# Shaping a helical minibinder against a DUF4242 domain

A phenylalanine next to the amino terminus is the largest hydrophobic side chain in the binding site of this target, a DUF4242 domain-containing protein from Actinomycetota. It belongs to a group of mostly nonpolar strands, bordered by loops and a short helical stretch. The binder is a helical minibinder of 92 residues. All structures and binding changes described here are computed predictions, and none is measured.

Target sequence: MFVTVIHHIHDPEGFQAAEAKALEAGLPSQVALPIHAATEDHKLGICIWEGESVDAVREVVEGAVGPWANNEYFEMHVDGLTPQLGT

Starting binder sequence: SMVRRMMRQMGLDPDDEEARRRLVEILEISFSYMDRLLEAKRNGTEEEYERIAREFQEYNRRVMREAEGDRRLIYMFLAAFALALLYFLAHQ

Predicted starting complex, target first:
Amino acid sequence: MFVTVIHHIHDPEGFQAAEAKALEAGLPSQVALPIHAATEDHKLGICIWEGESVDAVREVVEGAVGPWANNEYFEMHVDGLTPQLGT
Amino acid sequence: SMVRRMMRQMGLDPDDEEARRRLVEILEISFSYMDRLLEAKRNGTEEEYERIAREFQEYNRRVMREAEGDRRLIYMFLAAFALALLYFLAHQ
Repeated sequence: MFVTVIHHIHDPEGFQAAEAKALEAGLPSQVALPIHAATEDHKLGICIWEGESVDAVREVVEGAVGPWANNEYFEMHVDGLTPQLGT
Repeated sequence: SMVRRMMRQMGLDPDDEEARRRLVEILEISFSYMDRLLEAKRNGTEEEYERIAREFQEYNRRVMREAEGDRRLIYMFLAAFALALLYFLAHQ
């Protein structure tokens, strides 16, 4: 399944360093991160994860970058891909 | 160009003209929906916003159905969707 993660980043430099370290170390085999993007100031980020469940993705994301962002998690279904997540 | 840079970052061949045109098309349509949603949020009604959101959802379903079995197309769609959503969230 795919999970959208919205990062409200309160420490852009810390977040970027932690993200780089986690990707360099290698992700657990049960998840993958096909898409990640952020604004130029790195205060807002979006990742799309592939994993078994929202909880599996949350565990990995919070362990990797949790100290530097407030993260929101949304299960993606084809029919659930709408900007209502951000209203 | 930004599109060619995106393709390189996803590990796609930026000289694949068909893939590039497809990614440009998805980006243009998705950002157009985001602009329409922002306009409806600022100056429209809840009903207008919800109608546009349903149209975008139907568009996304069509794109994903067409991409079925092609992981390259799925990733291009996911990238376009993520950028459009980031744009929407940054401007709301």

Binder helix 4 initially supplies most of the interface, lying against target strand residues such as F2, I6, I46 and I48, while binder R71 forms a salt bridge with target E50. Helix 3 meets target V78, T82 and P83. Each mutant is compared with the baseline, the best design up to that point.

## Helix 4 and the target strands

The first mutant changes L to K at position 85, and its predicted affinity is about unchanged. The leucine rests on target I46. Lysine keeps that contact, reaches target I6 and hydrogen-bonds to the backbone of target Q84, so its long hydrocarbon stem seems an adequate substitute. Binder M10 gains target I35, while binder M64 loses target V78. The baseline keeps leucine.

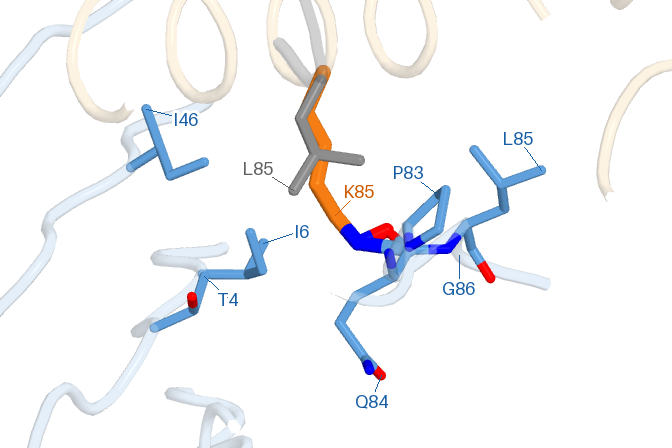
L to K at binder position 85 near target I6, I46 and Q84, with the old side chain gray, the new one orange and target residues blue. Here and below, any dashes link polar atoms that lie close in one sampled model; the discussion ignores those that don't recur across predictions.

Combining M to Q at position 64, L to F at 78, A to D at 79 and F to L at 81 weakens predicted binding. The original residues meet nonpolar target partners: V78, then F2 and I48, then I35 (only lightly), and finally M76 and L81. The mutant has no reliable placement. Added polarity or altered shape could be responsible, and the edits cannot be separated.

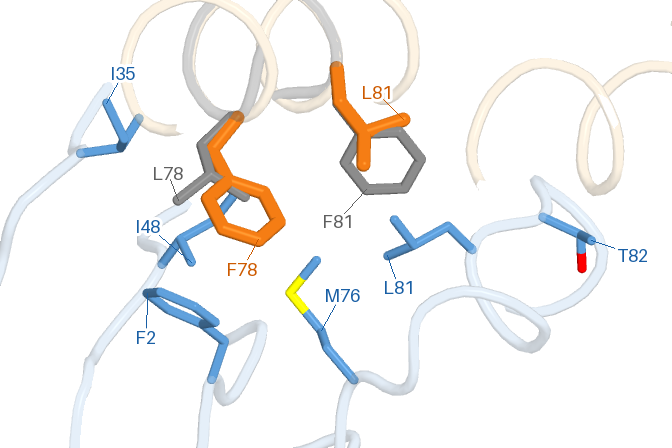
L to F at binder position 78 and F to L at 81, laid onto the earlier pose near target F2, I48, M76 and L81.

With L to T at position 86, modelled binding is worse than the baseline's. This leucine, in helix 4, lies against target A37, A38, T39, L44, G45 and I46, and no dependable pose remains without it. Small residues such as alanine and glycine leave room for a projecting side chain, which the shorter, more polar threonine probably fills poorly.

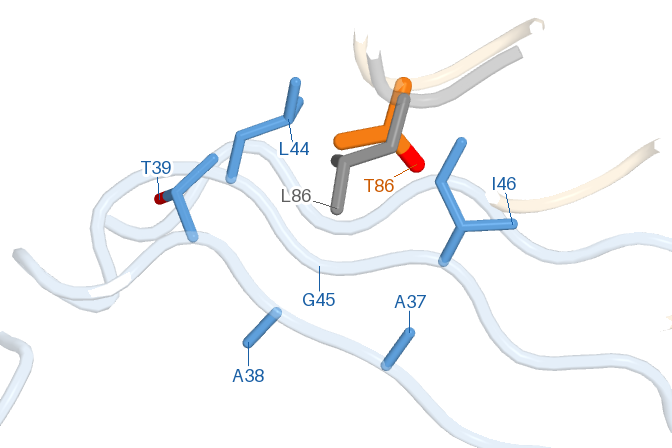
L to T at binder position 86, beside target A37 to T39 and L44 to I46.

The mutant with Y to P at position 75 and L to H at 86 binds less favorably in the model. The tyrosine normally leans on target P34, and the new pose is uncertain. Proline can disrupt a helix, while histidine brings a polar ring to the leucine's largely nonpolar patch. Either could account for the loss.

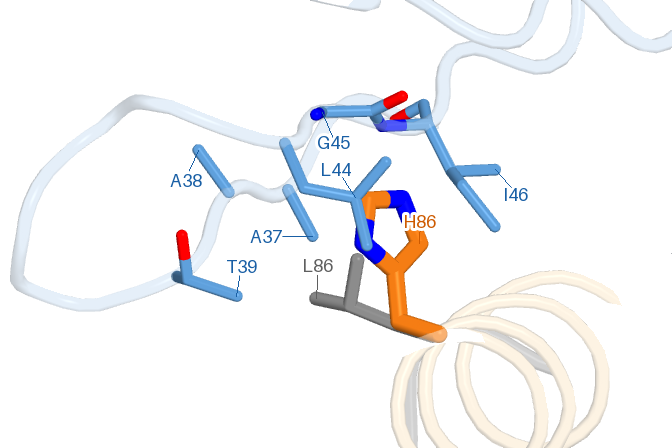
L to H at binder position 86, laid onto the earlier pose beside target A37 to T39 and L44 to I46.

Taken together, F to Y at position 56, Q to G at 57, L to F at 85 and L to F at 89 are predicted to reduce affinity. The starting residues touch target P83, T82, I46 and I6, respectively, and the mutant cannot be positioned with confidence. Glycine may loosen helix 3, or the new rings may crowd the strands.

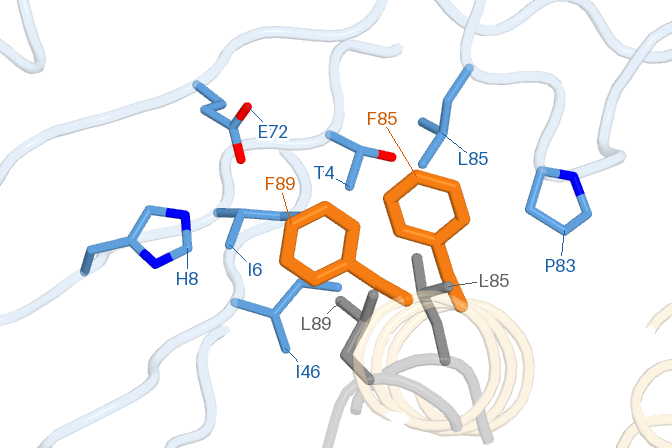
L to F at binder positions 85 and 89, near target I6, I46 and P83.

For Y to F at position 75 with A to M at 79, computed affinity goes down. Both sit in helix 4, the tyrosine against target P34 and the alanine just grazing target I35. With no trustworthy pose, the missing hydroxyl and the bulk of methionine are both possible causes.

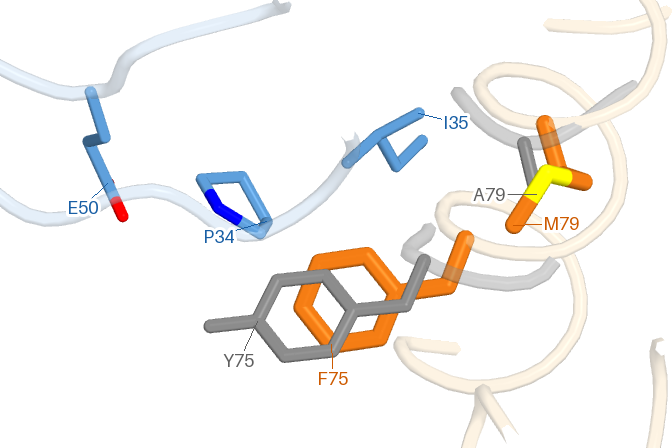
Y to F at binder position 75 and A to M at 79, near target P34, I35 and E50.

## Contacts with the target's carboxy-terminal segment

For F to V at position 81 with F to M at 88, the predicted outcome is a loss of affinity. The first ring covers target M76 and L81, and the second meets target G86. The mutant's placement is unresolved, and the paired edits do not show that either ring is needed.

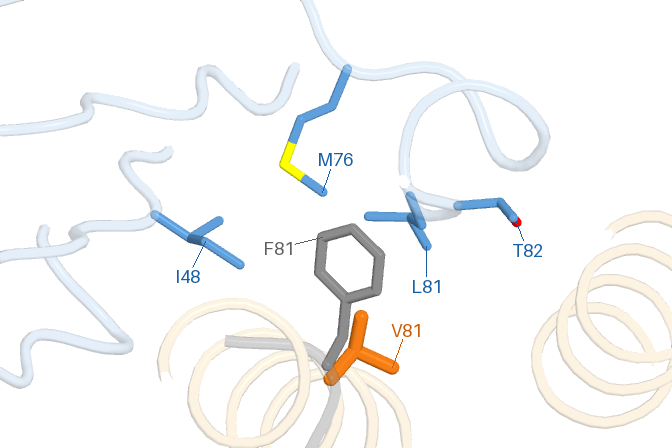
F to V at binder position 81, near target M76, L81 and T82.

On its own, N to I at position 60 weakens modelled binding. This helix 3 asparagine only brushes target L81, yet with isoleucine no convincing pose emerges. So light a contact does not explain the result.

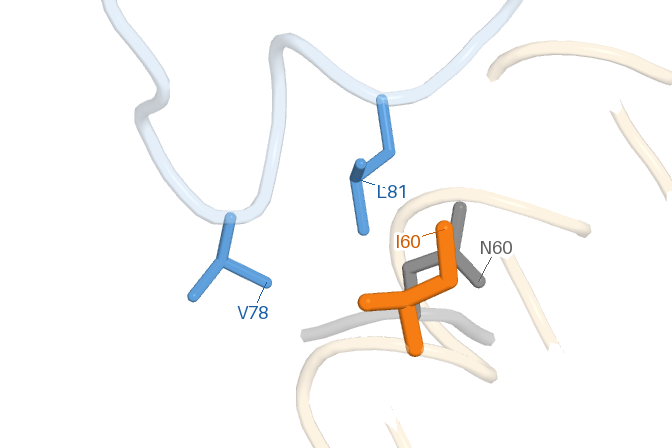
N to I at binder position 60, near target V78 and L81.

After N to V at position 60 and A to K at 90, predicted binding is poorer than the baseline's. The original residues make marginal contact with target L81 and L44, respectively, and the mutant's pose is in doubt. A branched nonpolar residue may suit position 60 badly, although the lysine could also contribute.

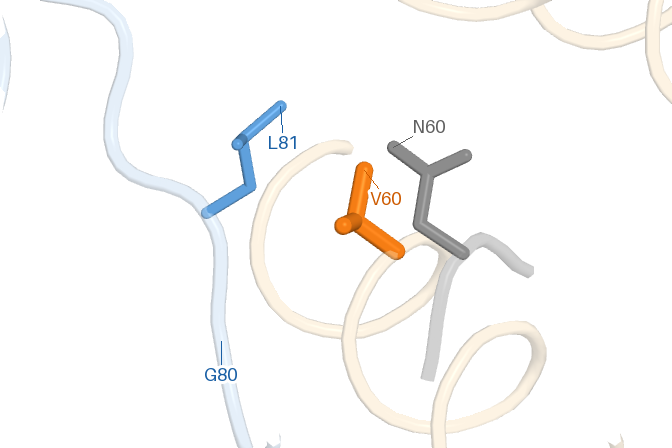
N to V at binder position 60, near target G80 and L81.

The mutant with F to Y at position 88 binds about as favorably as the baseline in the model. Phenylalanine touches target G86, whereas tyrosine finds no steady partner, and binder M64 loses target V78. These contacts appear to contribute little. The edit is not kept.

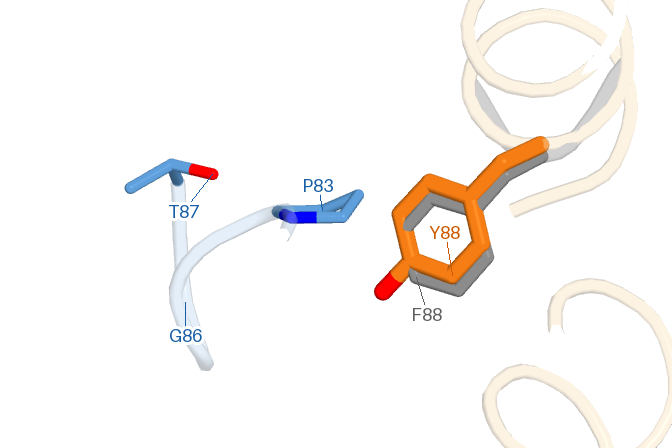
F to Y at binder position 88, near target P83, G86 and T87.

The combination of N to D at position 60, F to I at 77, L to D at 78 and F to M at 81 is predicted to lower affinity. Originally, positions 60, 77 and 81 all border target L81, and position 78 meets target F2 and I48. No reliable pose results. A carboxylate against those nonpolar strand residues is a plausible, though unisolated, cause.

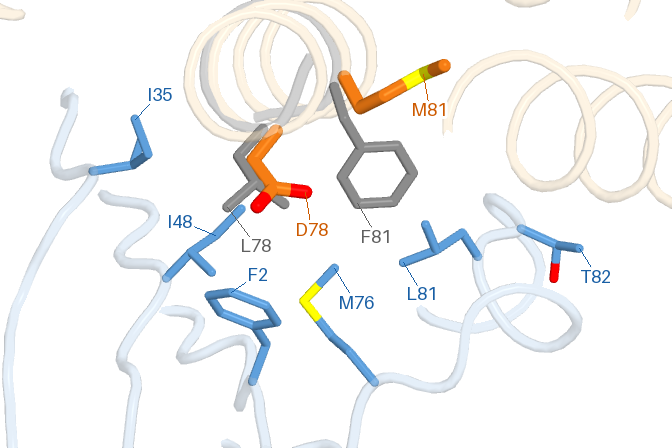
L to D at binder position 78 and F to M at 81, laid onto the earlier pose near target F2, I48, M76 and L81.

## The middle of helix 4

With I to L at position 74, Y to W at 75, L to V at 78 and A to V at 82, computed affinity falls. These positions face target F2, P34 and I48, with the alanine also skimming I35 and I46. The mutant cannot be placed securely. Since the face stays hydrophobic, shape probably matters here as well as polarity.

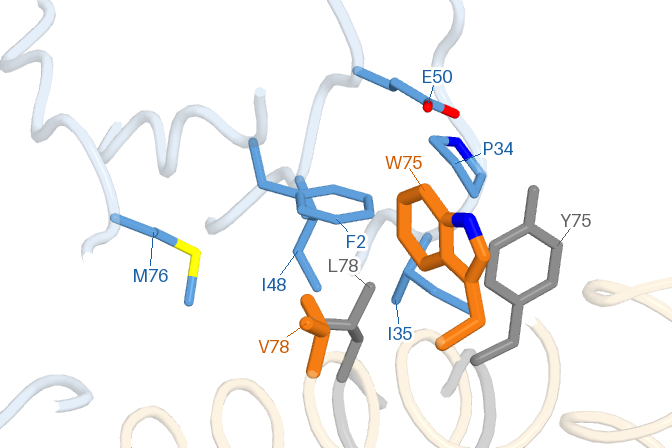
Y to W at binder position 75 and L to V at 78, near target F2, P34, I35 and I48.

For F to H at position 81, the predicted outcome is a gain of affinity. Histidine keeps the contacts with target M76 and L81, adds G80 and hydrogen-bonds to the L81 backbone. Binder F77 loses target L81, but binder K41 and E46 reach target L85, and binder Y49 bonds to the backbone of target P83. The changed ring may let this target segment settle against more of the binder. This mutant becomes the baseline.

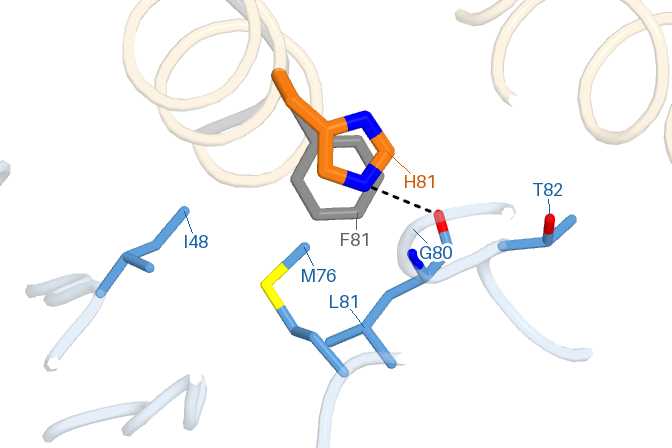
F to H at binder position 81, near target M76, G80 and L81.

## Helices 1 and 2

Together, M to L at position 10, L to F at 23, I to V at 29 and F to M at 31 greatly strengthen predicted binding. In helix 1, leucine rests on target I35 as methionine did, and neighboring Q9 gains a hydrogen bond to the backbone of target H36. The helix 2 positions have no steady target contact before or after. The contacts hardly explain so large a gain, which may reflect better packing within the binder. No edit can be credited individually, and all four are carried forward.

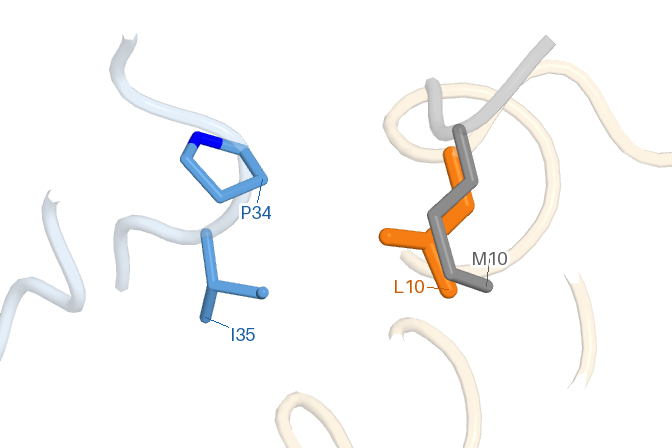
M to L at binder position 10, near target P34 and I35.

## Helices 3 and 4

With F to Q at position 56 and L to V at 86, modelled binding is far worse than the baseline's. The phenylalanine now lies on target T82, the leucine occupies its usual patch, and the mutant has no credible pose. Valine, like threonine, may be too short at 86, though the lost ring could matter too.

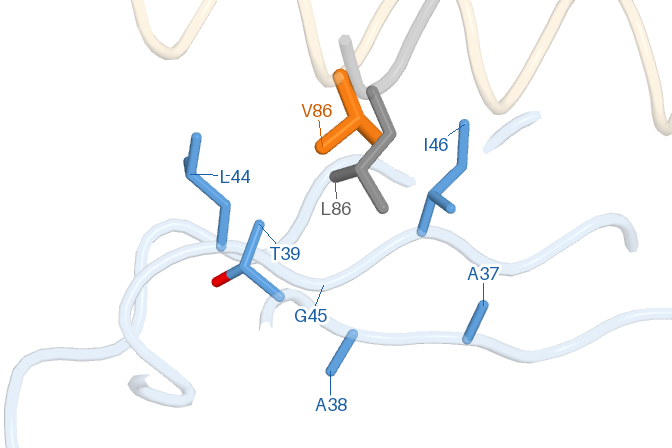
L to V at binder position 86, beside target A37 to T39 and L44 to I46.

The mutant with Q to R at position 57 and H to A at 81 binds more favorably in the model. Arginine keeps glutamine's contact with target D79, whose charge it complements, and adds T82. Alanine retains only packing on target L81. Binder F77 gains target V78 and L81, and binder L37 gains P83, while binder N60 loses its hydrogen bond and packing with target D79 and binder R61 its packing there. The histidine's hydrogen bond thus appears dispensable in this setting, though the two edits' effects are not separated. Both are kept.

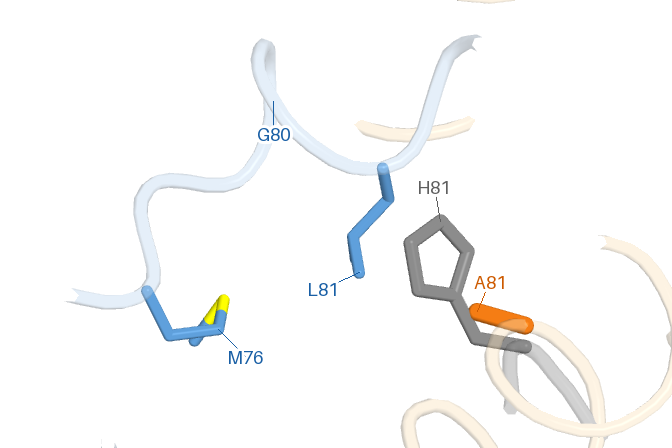
H to A at binder position 81, near target M76, G80 and L81.

## What the target favors

This last mutant is the best design, with a confidently modelled interface and far better predicted binding than the start. It carries L10, F23, V29, M31, R57 and A81.

Final binder sequence: SMVRRMMRQLGLDPDDEEARRRFVEILEVSMSYMDRLLEAKRNGTEEEYERIAREFREYNRRVMREAEGDRRLIYMFLAAAALALLYFLAHQ

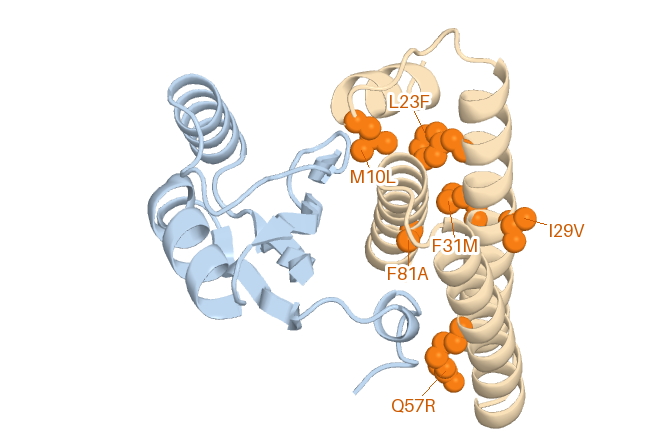
The final complex, with the target pale blue, the binder pale orange and side chains that differ from the start as orange spheres.

The predictions favor a nonpolar helix 4 fitted closely to the target strands. Binder L86 has the clearest support, since every mutant replacing it fares worse, including threonine alone. Binder I74, Y75 and L78 cover the region around target F2, with A82 against target I46 and I48 and L89 against I6, although these positions are tested only in combinations. Position 85 tolerates lysine, and 88 tyrosine.

At position 81, the model prefers histidine to phenylalanine, and favors alanine when paired with R57. Polar contacts surround the core: binder R61 and R71 form salt bridges with target D79 and E50, binder Y75 hydrogen-bonds to E50, and binder Q9 and Y49 bond to the target backbone. The helix 1 and 2 edits are best kept as a set. The predictions argue against shorter or polar residues at 86 and against replacing N60 with isoleucine, and, less directly, against proline within helix 4 or acidic residues facing the nonpolar strands.